Mutations in a nanobody against the UPF0102 protein Pan54_37990

The starting design was a 117-residue nanobody set against a helix and a neighbouring strand of Pan54_37990, a UPF0102 protein from Planctomycetaceae. The structures and binding effects described here were all computed, not measured.

Target sequence: MDLLRWLKQHFHPRLTTGQRGENEAARYLKHRGFKILHRNYKNTFGEIDLIAQDGSQLVFIEVRTRSAEKQGHPAETIGLVKQRKISRTALGYLKYHNPAGLSARFDVVTILWNENAGIDKIDYFPNAFLVTE

Starting nanobody, numbered sequentially: EVQLVESGGGLVQPGGSLRLSCVGSGRTFSSYSVGWYRQAPGQEPEFLARIFDDGSIRYADSVKGRFTISRDLAKSTVYLQMDYLKPEDTAVYYCNAFRPFSSDDAWGQGTQVTVSS

CDR3 spanned helix and strand. Its Phe98 lay against target Arg27, Tyr28 and His31, its Pro100 met target Ile122, and its Phe101 reached target Glu24 and Ile119 through Ile122. Binder Ser102 and Asp105 added polar contacts with target Arg27. At the end of the helix, binder Phe47, Arg50, Phe52 and Arg58 gathered around target His31 and Arg32.

The first design carried F101Q in CDR3 and was predicted to improve binding. The phenylalanine had made a backbone hydrogen bond to target Glu24 and rested on that residue and the strand. Glutamine replaced these contacts with a hydrogen bond to the backbone of target Asp120. With so many charged side chains nearby, a polar amide may have suited the site better than a ring. This design became the parent.

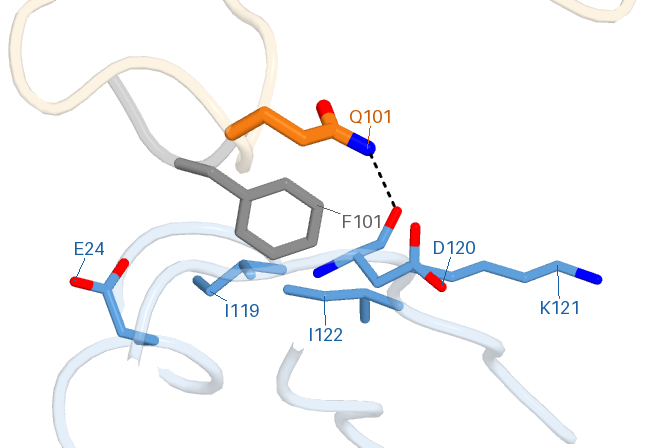
F101Q, with the old side chain in gray, the new in orange, and target Glu24 and Ile119 through Ile122 in blue. Each close-up shows one of several predicted models, with close polar atoms joined by dashes; only those that persist from model to model count as bonds in the text.

With F98N/Q101F, the modelled interaction became much weaker. Asparagine took away the ring that covered target Arg27, Tyr28 and His31, while the reversion at 101 removed the amide bonded to target Asp120. The nanobody could not be placed reliably, so the new contacts were unknown, though loss of packing on the helix was a plausible cause.

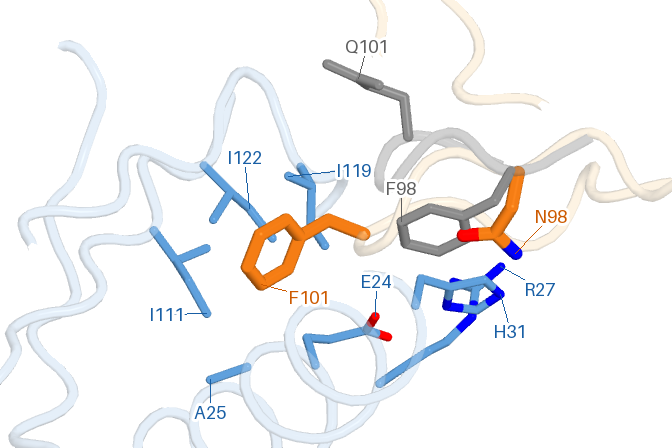
F98N/Q101F laid onto the parent's pose, near target Glu24, Arg27, His31 and Ile122.

D104W/D105S was predicted to impair binding severely. Binder Asp104 had only grazed target Arg27, but Asp105 had formed a salt bridge with it and a hydrogen bond with target His31. No dependable pose emerged. Removing negative charge beside an arginine could have been the problem, as could the bulk of the tryptophan.

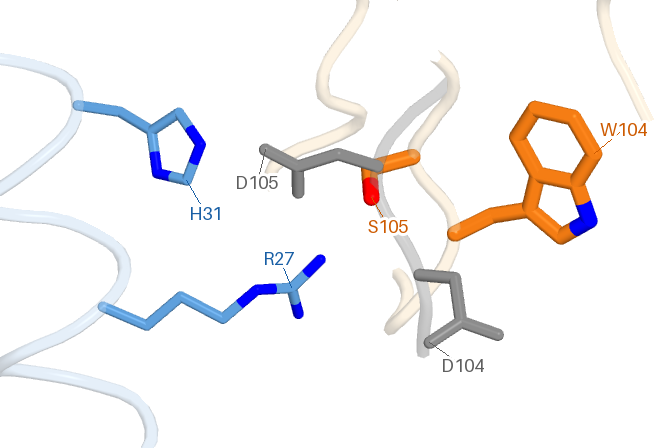
D104W/D105S overlaid on the parent's pose, beside target Arg27 and His31.

F52A/S102G, spanning CDR2 and CDR3, greatly weakened the modelled interaction. In the parent, Phe52 leaned on target Arg32 and Ser102 made a backbone hydrogen bond to target Arg27. The mutant's position was uncertain. Alanine offers little surface to an arginine, and glycine, though still capable of backbone bonding, may have loosened the loop.

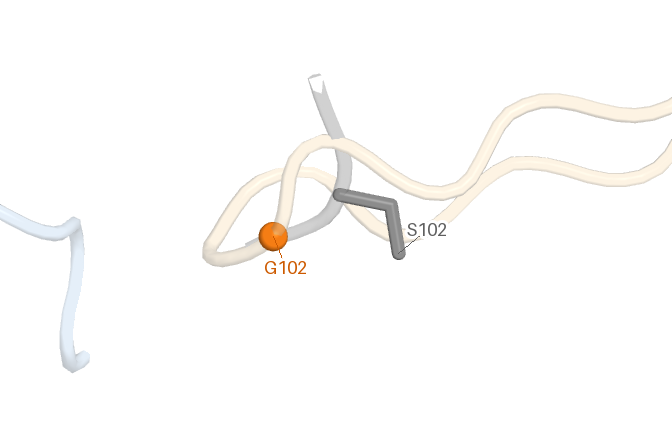
S102G shown on the parent's pose.

Next came P100F/S103E, for which predicted binding fell sharply. Binder Pro100 had been sitting on target Ile119 and Ile122, whereas Ser103 scarcely reached target Arg27. A larger hydrophobe by the isoleucines and an acid by the arginine looked complementary, yet the model found no convincing arrangement. The loop may have depended on proline's restricted backbone.

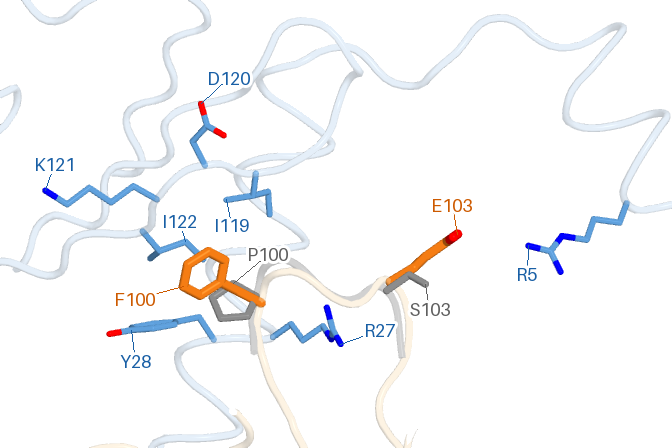
P100F/S103E with target Arg27, Tyr28 and Ile119 through Ile122.

F98V/D105N made the modelled interaction far weaker. Both original residues had engaged target Arg27 and His31, the ring by packing and the carboxylate through polar bonds. Valine is hydrophobic but short, and asparagine keeps aspartate's shape without its charge. Either shortfall might have mattered, and there was no trustworthy pose to inspect.

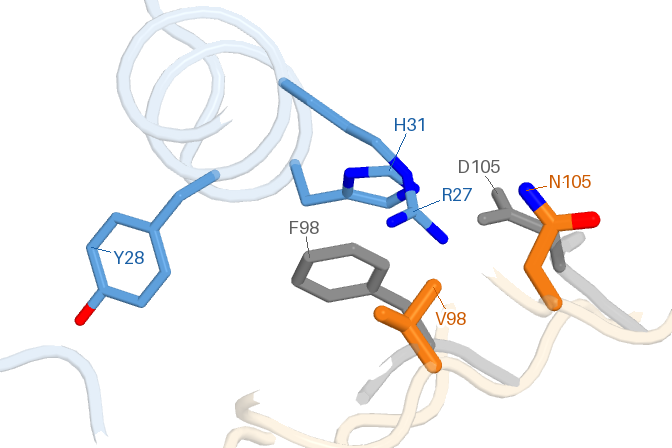
F98V/D105N superimposed on the parent's pose, with target Arg27, Tyr28 and His31.

The pair N96R/S102Q was predicted to impair binding heavily. Binder Asn96 had been at the fringe of target His31, and Ser102 had supplied its backbone bond to target Arg27. The new complex was poorly defined. The longer side chains may have crowded the helix, and arginine brought positive charge toward an already basic surface.

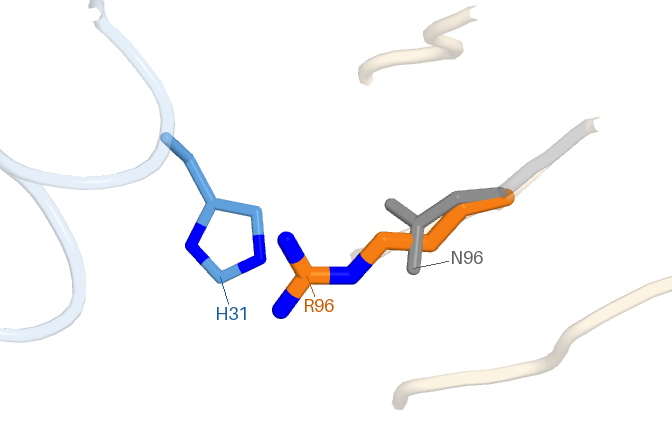
N96R placed on the parent's pose, near target His31.

R58K/S103A, still on the F101Q parent, strengthened the modelled interaction. Lysine kept the arginine's hydrogen bond to the backbone of target Arg32 and its salt bridge with target Asp54. Where Ser103 had made only glancing contact, Ala103 formed backbone hydrogen bonds to target His12 and Arg27, suggesting that the loop had settled differently. Framework Gln39 and Pro45 also gained contact with target Leu3. Neither mutation was tested alone, and both passed into the new parent.

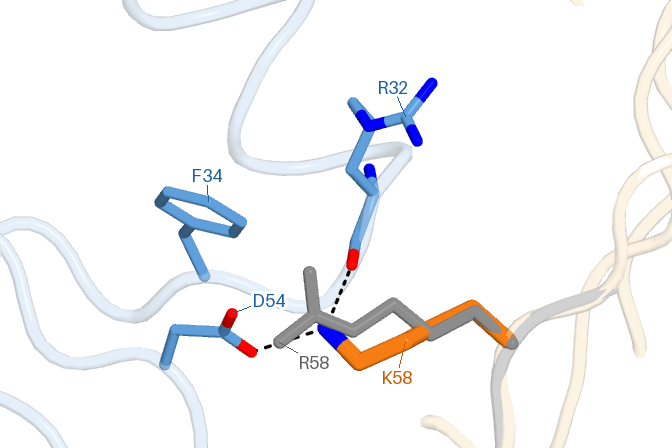
R58K near target Arg32, Phe34 and Asp54, with the earlier binder laid onto the new pose.

P100I/A103E brought a large loss in predicted binding. Isoleucine touched target Ile119 and Ile122 just as proline had, but Glu103 lost alanine's backbone bonds and merely brushed target Arg27, forming no salt bridge. That was the visible cost, although a more flexible backbone at 100 could also have contributed.

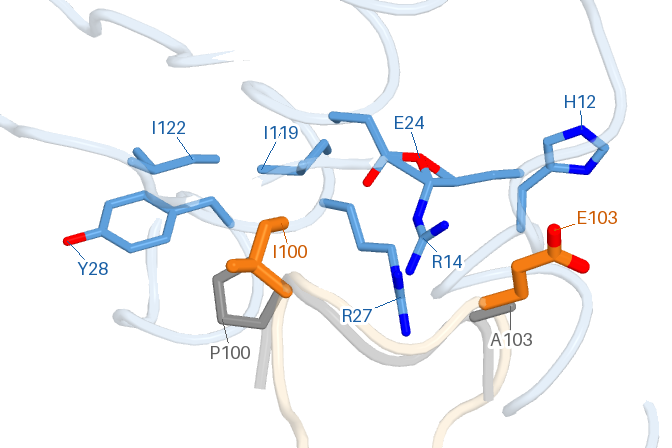
P100I/A103E among target His12, Arg27, Ile119 and Ile122.

K58R/Q101F restored two starting residues, and the modelled interaction grew much weaker. Binder Arg58 kept the salt bridge with target Asp54 but lost the bond to the backbone of target Arg32, and its charge now lay close to that arginine. Binder Phe101 traded the bond to target Asp120 for a backbone bond to target Glu24 and broad packing that extended to target Ile111 and Trp113. Binder Ser102 gained a hydrogen bond to target Arg27, while the framework left target Leu3 and binder Pro100 left target Ile119. More packing around the ring evidently did not ensure a better prediction.

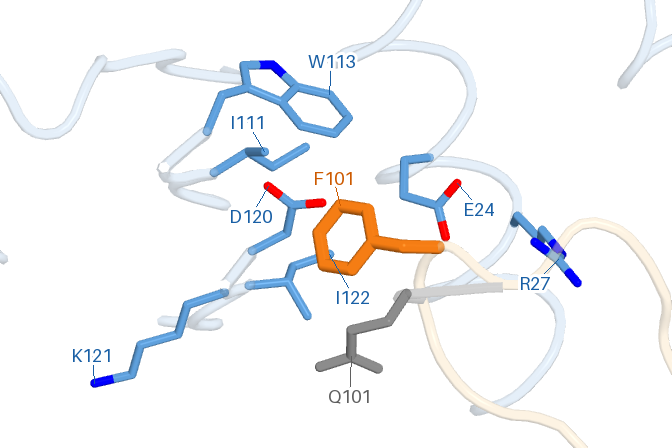
Q101F surrounded by target Glu24, Ile111, Trp113 and Asp120 through Ile122.

K58P/F98W was predicted to improve binding. Proline gave up lysine's salt bridge and hydrogen bond and simply rested against target Arg32. Tryptophan covered target Arg27, Tyr28 and His31, as phenylalanine had, with a broader ring. In CDR2, Phe52 now reached target Tyr28 and Ser56 hydrogen-bonded to target Arg32, while framework contacts with target Leu3 and Phe11 disappeared. A closer fit around the helix may have outweighed those losses, though the share of each mutation was unknown. This became the parent.

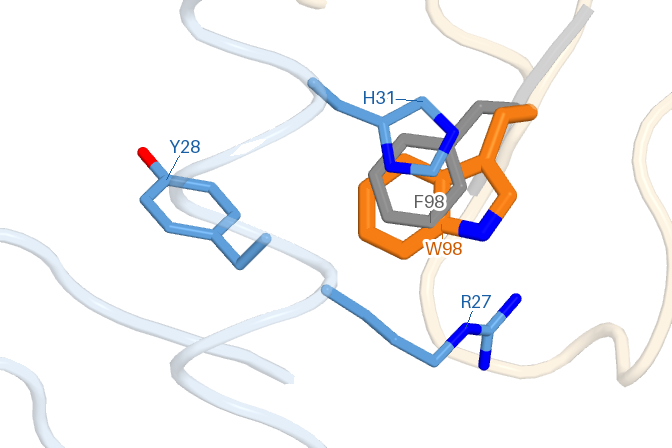
F98W against target Arg27, Tyr28 and His31.

With W98H/P100W, predicted binding dropped steeply. Histidine offered a smaller, more polar ring to the target helix, and tryptophan put a bulky group where compact proline had met target Ile119 and Ile122. The model could not settle on a placement, so poorer fit at either site remained an inference.

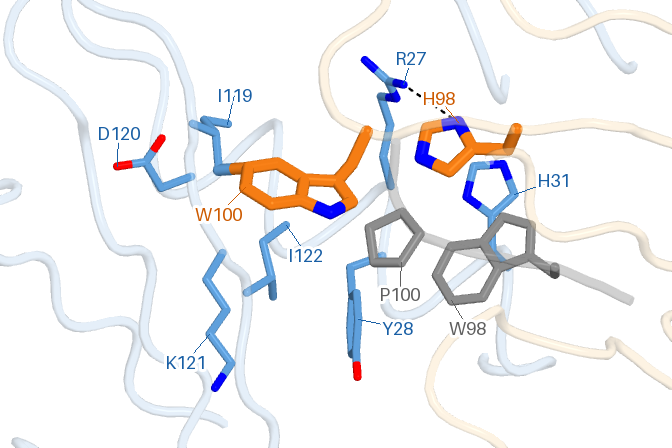
W98H/P100W with target Arg27, Tyr28, His31 and Ile119 through Ile122.

R50F/W98F left the modelled interaction far weaker. Binder Arg50 had lain against target His31 and donated a hydrogen bond to its backbone, which a phenylalanine side chain cannot do. The reversion also shrank the ring on the helix. No reliable pose was obtained, but because earlier parents had accommodated Phe98, suspicion fell more on position 50, without proof.

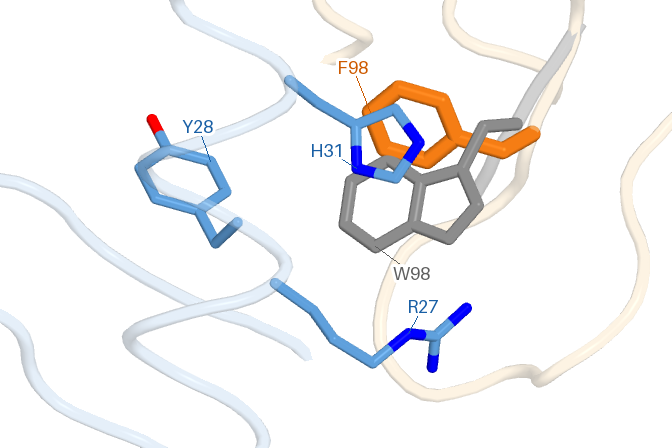
W98F mapped onto the parent's pose, beside target Arg27, Tyr28 and His31.

In CDR2, S56N/P58Y was predicted to impair binding greatly. Asparagine lost serine's hydrogen bond to target Arg32 and found no lasting partner. Tyrosine still touched that arginine, but binder Phe47 no longer did, and binder Pro100 slipped off target Ile119. New framework contacts with target Leu3 and Trp6 suggested that the nanobody had shifted at the expense of its main site.

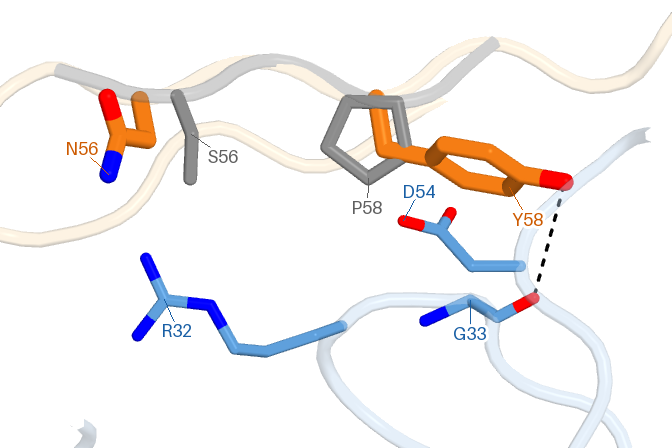
S56N/P58Y near target Arg32, Gly33 and Asp54, with the earlier binder overlaid on the new pose.

P100K on its own weakened the modelled interaction. Lysine preserved the packing with target Ile119 and Ile122, and binder Phe52 gained contact with target His31, but binder Gln101 lost its bond to the backbone of target Asp120. Proline had therefore probably helped to hold its neighbour in position.

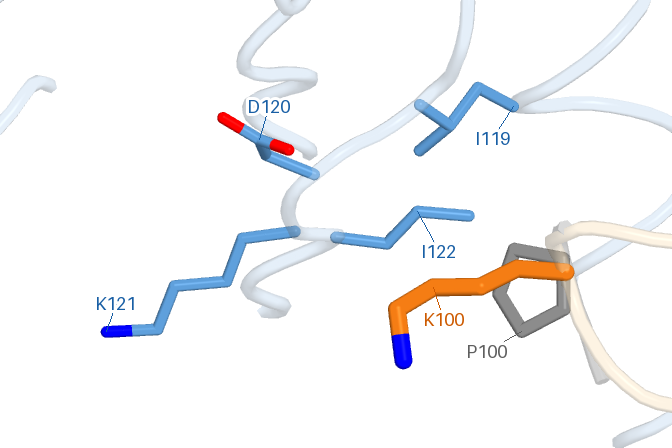
P100K alongside target Ile119, Asp120, Lys121 and Ile122.

W98E/Q101N was predicted to impair binding severely. Glutamate removed the aromatic surface from the target helix, even if its charge might have suited target Arg27. Asparagine kept glutamine's amide on a shorter arm, perhaps too short to reach target Asp120. The pose was too uncertain to check either idea.

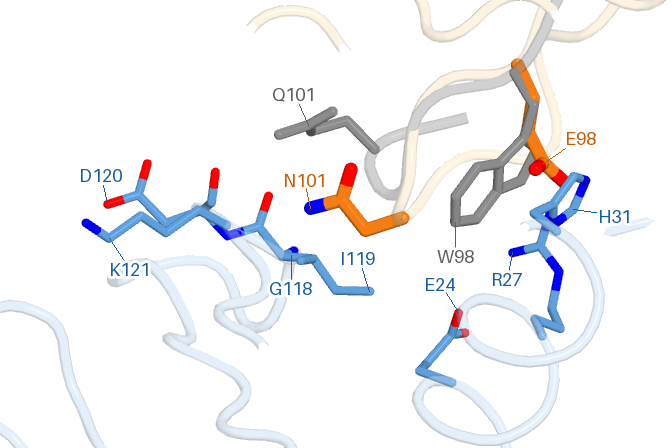
W98E/Q101N laid onto the parent's pose, near target Glu24, Arg27, His31 and Asp120.

The best design overall was thus the one produced by K58P/F98W, which differed from the start by R58P/F98W/F101Q/S103A. Its interface was modelled with confidence, and its predicted binding was far stronger than that of the starting nanobody.

Final nanobody: EVQLVESGGGLVQPGGSLRLSCVGSGRTFSSYSVGWYRQAPGQEPEFLARIFDDGSIPYADSVKGRFTISRDLAKSTVYLQMDYLKPEDTAVYYCNAWRPQSADDAWGQGTQVTVSS

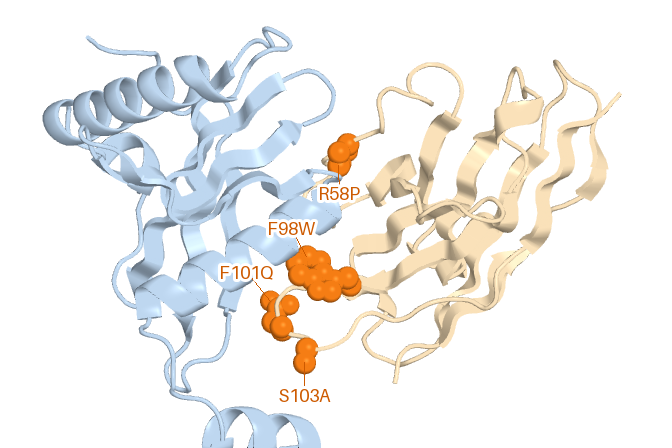
The whole final complex, with the target in pale blue, the binder in pale orange and the side chains of R58P/F98W/F101Q/S103A as orange spheres.

For this target, the predictions favored a large aromatic residue at binder position 98 over target Arg27, Tyr28 and His31, with binder Arg50 and Asp105 hydrogen-bonding to that histidine. Around target Arg32 they favored uncharged partners: rings at binder positions 47 and 52, a small hydroxyl at 56 and proline at 58. Toward the target strand, the preferred binder residues were a rigid Pro100 on the isoleucines and a Gln101 able to reach the backbone, followed by small Ser102 and Ala103.

Only F101Q and P100K were single changes to a parent, so the other preferences rested on paired mutations and modelled contacts. Within that limit, the predictions argued against a small or polar residue at 98, replacing proline at 100, glutamate at 103, and stripping away the polar partners of target His31 and Arg32. They also gave no reason to pursue extra framework contacts at the cost of the fit around the helix.